# Designing an antibody against the DPH-type MB domain of Dph4

A tryptophan on a β-strand, its broad indole ring within reach of both antibody chains, is the most distinctive residue of this site. It belongs to the target, the DPH-type MB domain of diphthamide biosynthesis protein 4 from *Yarrowia lipolytica*. All complexes here are models, and all binding outcomes are predicted from them rather than measured.

Target sequence: VFDLTELEEREDADGMFSWYKPCRCGEAGGYVLTEEHLENNEKYYEGVDVQFHEIVVQCGTCSLWITVQYG

Starting antibody Fv: VH: QVQLVESGGGVVQPGRSLRLSCAASGFTYYGLNEHWVRQAPGKGLEWVAVISGGGGNTYSVDSVKGRFTISRDNSKNTLFLQMNSLRAEDTAVYYCAKVFVDLLELRPKLVWGQGTTVTVSS VL: QSVLTQPPSVSAAPGQKVTISCSGSSSSELLDEFSWYQQLPGTAPKLLIYDTDERASGIPDRFSGSKSGTSTTLGITGLQTGDEADYYCGTFDISKKEHVFGGGTKLTVL

Backbone model:
């Protein structure tokens, strides 16, 4: 499990953030989280009081999974 | 609850083009990687292409590079495969497959469409 | 010719156990995590196992995966006639950046 702050944060021209992590398959930006992914994941926690949220992310190149915590 | 429906298959002559579509319907929380996989008559599965859920990066099998392009319209939750310069060996059932996380189990669910048939013959 | 080799067929009686092997070519740089798919006659494939030994959502625990060295194995216990299907292993070819499937194994339940 990784914390969102362990991922490389990038900002696009519109001020939207994405977070990147290399995959052991060799893909440098293999795991990518976007603000849209985080917003959609919030639906799981609607009405639930938690210290942090979890989201599972798949490498866009191979198929390996990681879990990222945020919040 | 998520259903994927492919369309756009048909019978065409070699050298022609087809555009396959894969529309998602039903309730989804978020999707990840989206794939095209094909199966020639009486044969096994062959992966064709993927588009990543986060960055939109694409990869395809060598035999279709330069001829097939995978793409996605995010606003309509629709996956496409543009197939140019079709050859007889491209004849197959084409499935779209989309990876989701099941929010009850927080486990991957791979949803497949029913397939659309492409026949390339002269 | 697939870089993943599976036996063409296996068979066992109802209630028994069966294993299906999948071996990677040593000449290819393959990711060491594997997936398994079931394709019932006339239907689209279904994911059974991801990351070598993790069951996909809704898959009963009588399906299991394991690996040893460069090979992976699908195990099915308590065989049912409804398990008669084609089974494919899958992984990722790192050097080609391609997903790959094995040639498939037909399971017959006698």
């Amino acid at each position: 499990v990784f914390d969102l702050t362990e991922l490389e944060e990038r900002e696009d021209a519109d001020g939207m953030f994405s977070w990147y992590k290399p995959c052991r398959c060799g893909e440098a930006g293999g795991y990518v989280l976007t603000e849209e992914h985080l917003e959609n994941n919030e639906k799981y926690y609607e009405g639930v009081d938690v210290q942090f949220h979890e989201i599972v992310v798949q490498c866009g190149t191979c198929s390996l999974w990681i879990t990222v915590q945020y919040g | 609850q998520v259903q994927l429906v492919e369309s756009g298959g048909g019978v065409v002559q070699p050298g022609r083009s087809l555009r396959l579509s894969c529309a998602a319907s039903g309730f989804t929380y978020y999707g990840l990687n989206e794939h095209w996989v094909r199966q020639a008559p009486g044969k096994g599965l062959e992966w064709v292409a993927v588009i990543s859920g986060g960055g939109g990066n694409t990869y395809s099998v060598d035999s279709v590079k330069g001829r097939f392009t995978i793409s996605r319209d995010n606003s309509k939750n629709t996956l496409f495969l543009q197939m140019n310069s079709l050859r007889a060996e491209d004849t197959a059932v084409y499935y779209c497959a989309k990876v989701f996380v099941d929010l009850l189990e927080l486990r991957p669910k791979l949803v497949w469409g029913q397939g659309t048939t492409v026949t390339v013959s002269s | 010719q697939s870089v993943l080799t599976q036996p063409p067929s296996v068979s066992a009686a109802p209630g028994q156990k069966v294993t299906i092997s999948c071996s990677g070519s040593s000449s290819s740089e393959l990711l060491d995590e594997f997936s398994w798919y079931q394709q019932l006659p006339g239907t689209a494939p279904k994911l059974l196992i991801y990351d070598t030994d993790e069951r996909a959502s809704g898959i009963p625990d009588r399906f299991s995966g394991s690996k040893s060295g460069t090979s992976t194995t699908l195990g099915i216990t308590g065989l049912q006639t409804g398990d008669e299907a084609d089974y494919y292993c899958g992984t990722f070819d790192i050097s080609k950046k391609e997903h790959v499937f094995g040639g498939g194994t037909k399971l017959t339940v006698l």

HC and LC mark the binder's heavy and light chains, each numbered sequentially. Each mutant is built on and compared with the reference, the best design so far.

At the start, HC Leu32, Val99, Val101 and Pro108 join LC Tyr50 around target Trp65, while HC Asn33 hydrogen-bonds to target Gln58. LC Leu31 and Phe92 cover target Cys25 and Cys62. Salt bridges link LC Asp32 and Glu33 to target Arg24, and LC Lys97 to target Glu27.

## HC Gly31→Thr/Ser52→Asn/Gly55→Leu and LC Phe34→Tyr

This mutant is about level with the reference by the score and is not kept. In CDR-H2, HC Leu55 reaches target Tyr20 and Val32, where glycine had no steady contact, and HC Asn52 meets target Gly60 as serine did. HC Thr31 only grazes target His37, and LC Tyr34 finds no lasting partner. Losses elsewhere, including the hydrogen bond from HC Tyr59 to target Thr61, may offset the new hydrophobic contact.

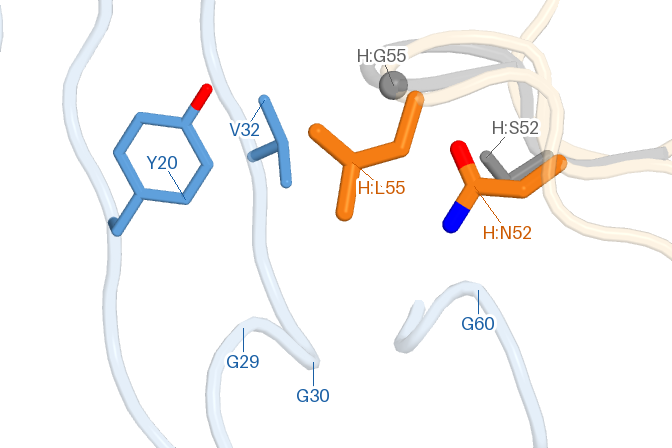
HC Gly55→Leu/Ser52→Asn is shown with old side chains in gray, new ones in orange, and target residues, including Tyr20, Val32 and Gly60, in blue. The close-ups each come from a single predicted structure, whose polar contacts are dashed; the discussion ignores those that don't recur across predictions.

## HC Gly54→Ser

Predicted binding is essentially unchanged, so the reference stands. Glycine at this CDR-H2 position brushes target His37, and serine adds only glancing contact with target Val32 and Gln58, probably too little to matter.

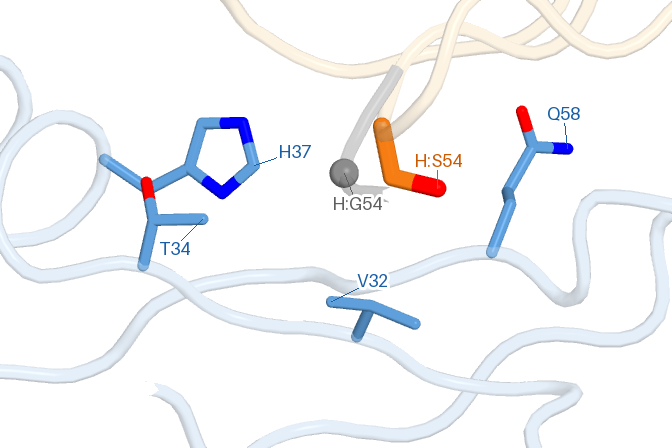
HC Gly54→Ser appears with target Val32, Thr34, His37 and Gln58.

## HC Val99→Trp/Lys109→Glu

These CDR-H3 replacements are predicted to boost binding, and both enter the reference. HC Val99 touched only target Trp65, whereas the larger indole also spans target Gln58 and Ser63. LC Asp51 additionally settles against target Leu64 and Trp65. HC position 109 has no steady contact with either charge, so the tryptophan is the likelier cause, although the pair is not separated.

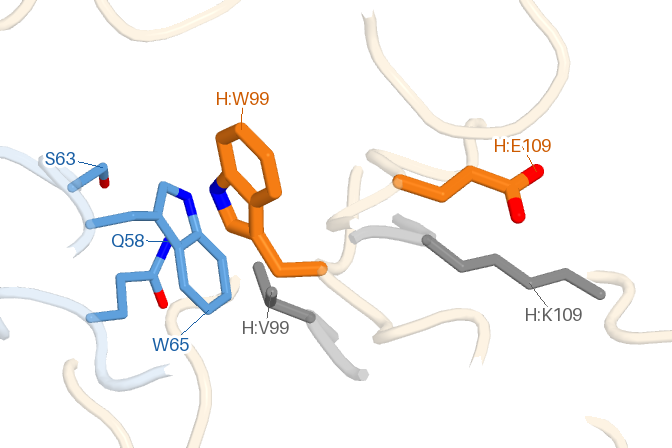
HC Val99→Trp/Lys109→Glu is drawn with target Gln58, Ser63 and Trp65.

## HC Val101→Asn/Leu103→His/Leu106→Val and LC Asp51→Trp

The score hardly moves, and none of these is retained. In CDR-H3, polar HC Asn101 gives up valine's packing against target Val56 and Trp65, while HC Val106 keeps target Glu54 and picks up Val56. HC His103 still meets target Tyr44. In CDR-L2, LC Trp51 covers target Leu64 and Trp65 but lacks aspartate's hydrogen bond to the Trp65 backbone. Gains and losses plausibly cancel.

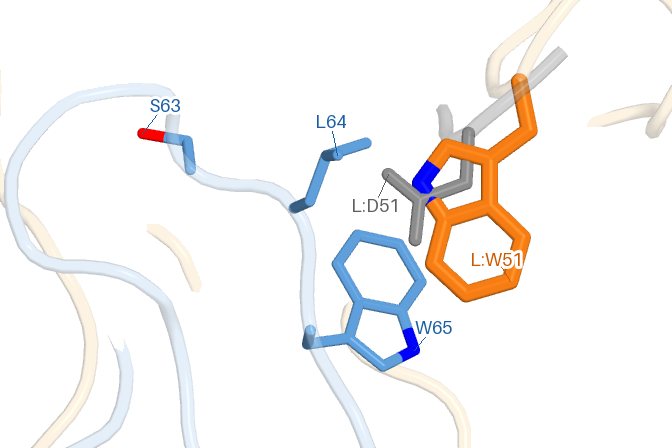
LC Asp51→Trp is shown beside target Ser63, Leu64 and Trp65.

## HC Trp99→Val and LC Leu31→Tyr

Far inferior by the score, this mutant is discarded. HC Val99 retains target Gln58 but no longer reaches Ser63 or Trp65. In CDR-L1, LC Tyr31 keeps target Leu64 and hydrogen-bonds to target Arg24, but leaves the cysteines that leucine covered. HC Leu32 and Val101 also lose target Trp65. Packing suffers on both chains, so neither replacement can take the blame alone.

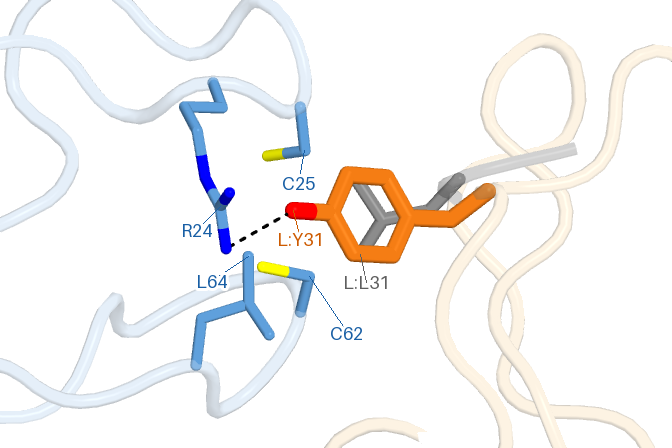
LC Leu31→Tyr appears with target Arg24, Cys25, Cys62 and Leu64.

## HC Asn33→Thr/Ser52→His/Pro108→Val and LC Leu31→Val

This combination is predicted to diminish binding and is dropped. In CDR-H1, HC Thr33 hydrogen-bonds to target Gln58 and Ser63 but misses asparagine's bond to the target Cys59 backbone. The shorter LC Val31 loses target Cys62. HC His52 and Val108 keep their predecessors' partners, while HC Trp99 slips off target Gln58 and Ser63. Reduced side-chain reach may explain part of the decline.

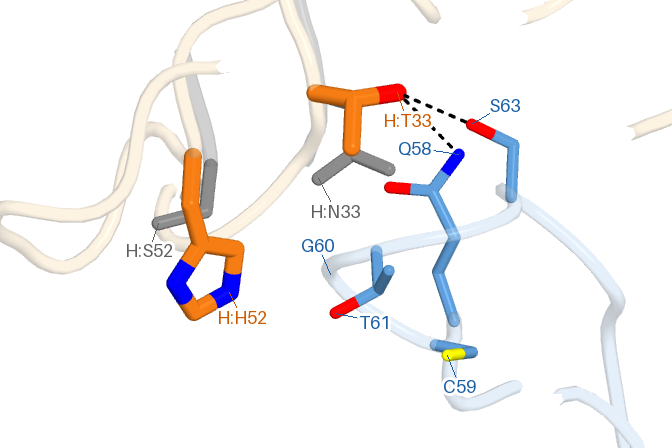
HC Asn33→Thr/Ser52→His is drawn with target Gln58, Cys59, Gly60 and Ser63.

## HC Leu32→Gly/Asn33→Thr/Trp99→Ile and LC His99→Leu

By the score this mutant is far inferior, and the reference holds. Its complex cannot be modelled reliably, so the new contacts are unknown. The replaced side chains had packed against target Gln58, Cys62 and Trp65 and hydrogen-bonded to the target backbone at Cys59 and Thr61. Changing them together probably removes too much support from one stretch of the site.

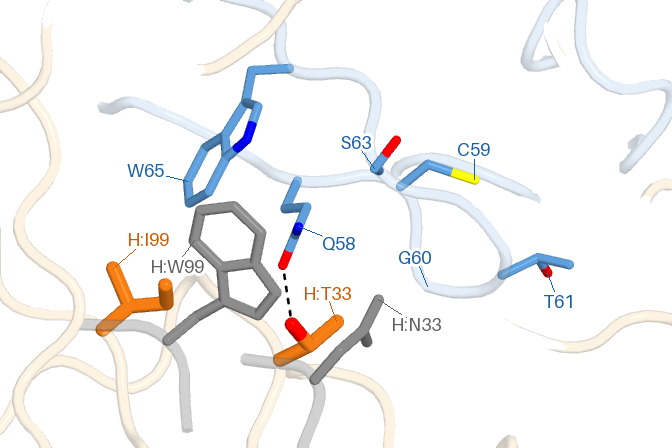
HC Asn33→Thr/Trp99→Ile is shown with target Gln58, Cys59, Ser63 and Trp65.

## HC Gly31→Asn

This CDR-H1 replacement leaves predicted binding about the same and is not adopted. Asparagine rests against target His37 and hydrogen-bonds to it, where glycine scarcely reached. However, HC Leu32 and Val101 lose target Trp65. A new hydrogen bond may be worth little when neighbouring packing is disturbed.

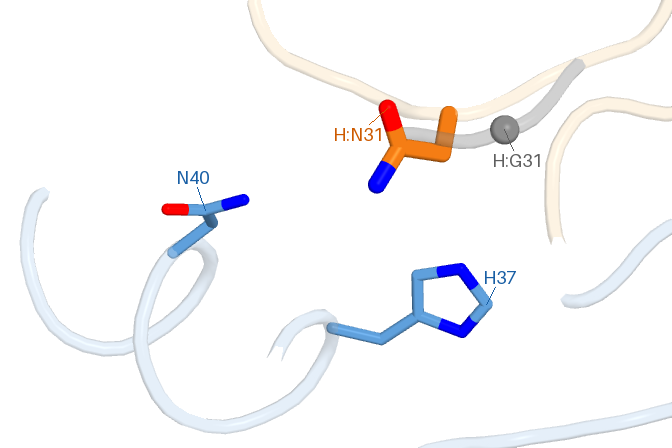
HC Gly31→Asn appears beside target His37 and Asn40.

## HC Trp99→Tyr/Leu106→Asn

The result is a near tie by the score, so the reference stays. HC Tyr99 spans target Gln58, Ser63 and Trp65 just as tryptophan does, suggesting that a large aromatic ring matters more than the indole specifically. HC Asn106 only skims target Glu54, which leucine lay against, at little apparent cost.

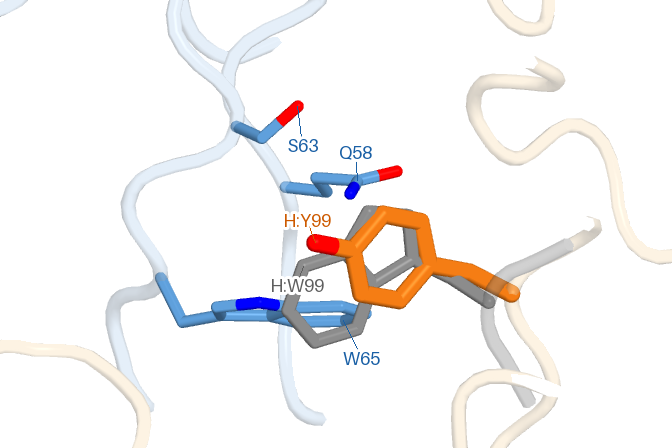
HC Trp99→Tyr is drawn with target Gln58, Ser63 and Trp65.

## HC Leu32→Phe

This single CDR-H1 replacement is predicted to boost binding and joins the reference. Phenylalanine keeps leucine's contact with target Trp65 and adds target Gln58. The gain belongs to this replacement alone, probably because the flat ring covers more of the indole and glutamine surface.

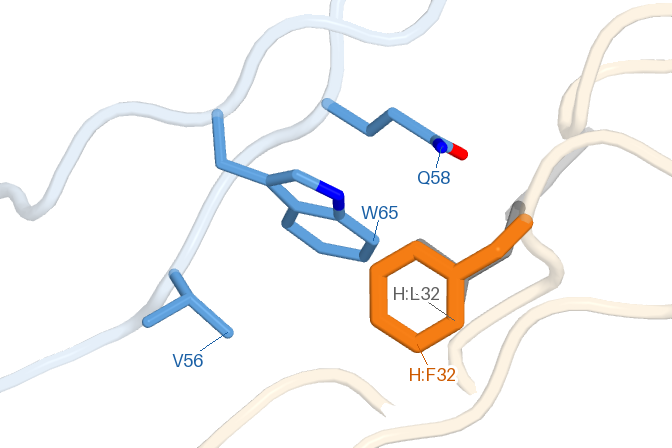
HC Leu32→Phe is shown with target Val56, Gln58 and Trp65.

## HC Phe32→Leu and LC Thr52→Ile/Phe92→Val/Glu98→Gln

Slightly inferior by the score, this mutant is set aside. HC Leu32 holds target Gln58 but not Trp65, which HC Trp99 also loses. In CDR-L3, LC Val92 reaches only target Cys62, whereas phenylalanine also covered target Cys25 and Thr61. LC positions 52 and 98 have no steady contact before or after, so the lost rings are the likelier explanation.

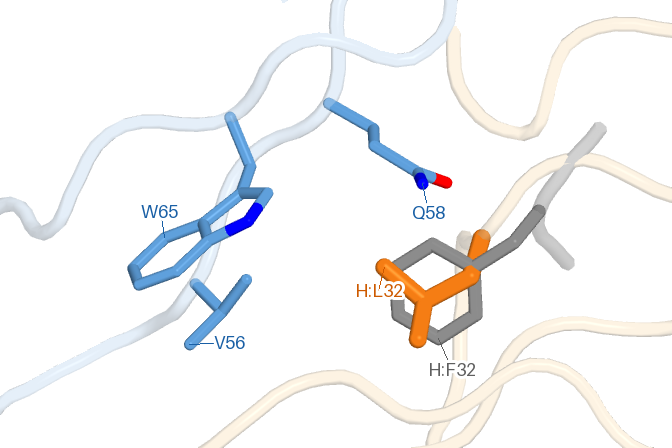
HC Phe32→Leu appears with target Val56, Gln58 and Trp65.

## HC Phe32→Leu/Phe100→Glu and LC Glu29→Asp/His99→Asn

This mutant is slightly superior by the score, and all its replacements enter the reference, returning HC position 32 to leucine. That leucine again lacks target Trp65. In CDR-L3, LC Asn99 loses histidine's hydrogen bond to the target Thr61 backbone and merely brushes target Cys62. HC Glu100 and LC Asp29, like their predecessors, have no stable partner. Elsewhere, HC Phe27 gains target Tyr44 and HC Tyr29 gains target Val56, but both did so in the previous mutant too. The contacts do not explain this gain.

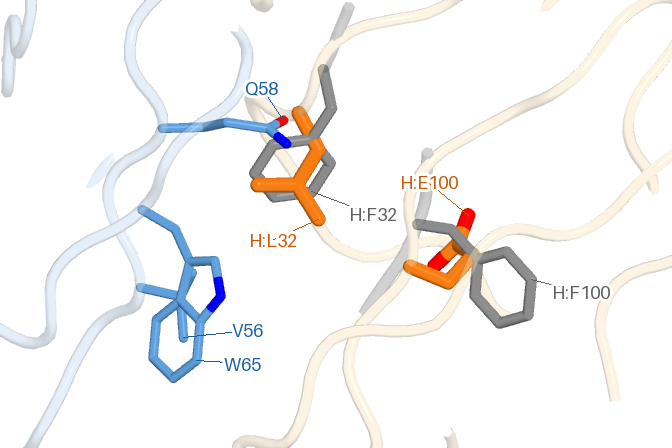
HC Phe32→Leu/Phe100→Glu is drawn with target Val56, Gln58 and Trp65.

## LC Ile94→Lys/Glu98→Gln

Predicted binding holds steady, and neither CDR-L3 replacement is kept. LC Lys94 lies against target Cys25 as isoleucine did, presumably through the hydrocarbon part of its side chain. LC position 98 still makes no lasting contact.

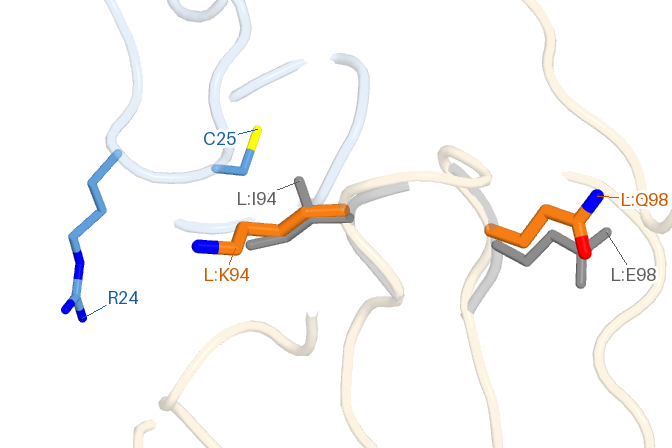
LC Ile94→Lys/Glu98→Gln is shown with target Arg24 and Cys25.

## LC Leu31→Ala/Asn99→His

The pair is predicted to diminish binding and is rejected. LC His99 regains target Cys62 and the hydrogen bond to the target Thr61 backbone. However, LC Ala31 loses leucine's packing against target Cys25, Cys62 and Leu64, and neighbouring LC Asp32 loses its salt bridge to target Arg24. Shortening the leucine is the more plausible cause, though it is not tested alone.

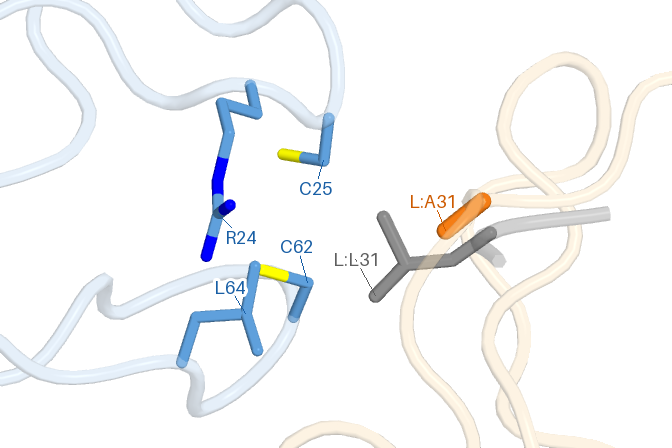
LC Leu31→Ala appears with target Arg24, Cys25, Cys62 and Leu64.

## The resulting design

The best design overall carries HC Val99→Trp/Phe100→Glu/Lys109→Glu and LC Glu29→Asp/His99→Asn. It is far superior to the start by the score, and its interface is modelled with confidence.

Final sequence: VH: QVQLVESGGGVVQPGRSLRLSCAASGFTYYGLNEHWVRQAPGKGLEWVAVISGGGGNTYSVDSVKGRFTISRDNSKNTLFLQMNSLRAEDTAVYYCAKWEVDLLELRPELVWGQGTTVTVSS VL: QSVLTQPPSVSAAPGQKVTISCSGSSSSDLLDEFSWYQQLPGTAPKLLIYDTDERASGIPDRFSGSKSGTSTTLGITGLQTGDEADYYCGTFDISKKENVFGGGTKLTVL

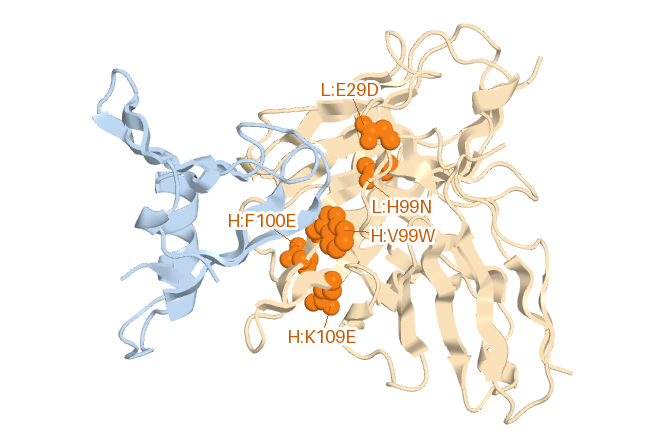
The whole final complex shows the target in pale blue and the binder in pale orange, with side chains that differ from the start as orange spheres.

## What this target wants from a binder

The predictions favor broad coverage of the target from Gln58 to Trp65. HC position 99 does best with a large aromatic, with tryptophan and tyrosine appearing comparable. Phenylalanine at HC position 32 helps when introduced alone, although the best design manages with leucine. HC Asn33 supplies hydrogen bonds to target Gln58, Cys59 and Ser63, while HC Pro108 and LC Tyr50 lie against target Trp65.

Over target Cys25 and Cys62, the models favor sizeable hydrophobic side chains, namely LC Leu31 and, less certainly, LC Phe92. Acidic LC Asp32 and Glu33 face target Arg24, and basic LC Lys97 faces target Glu27. Aromatic HC Phe27, Tyr29 and Tyr30 engage the target's helical region. These charged and helix-facing residues are never varied, so their value is inferred from contacts alone.

The predictions argue against valine or isoleucine at HC position 99, threonine at HC position 33, and alanine, valine or tyrosine at LC position 31, though each is tried only alongside other replacements. Extra contacts from HC positions 31, 54 and 55 bring no clear predicted benefit, so preserving the central packing comes before reaching for the rim.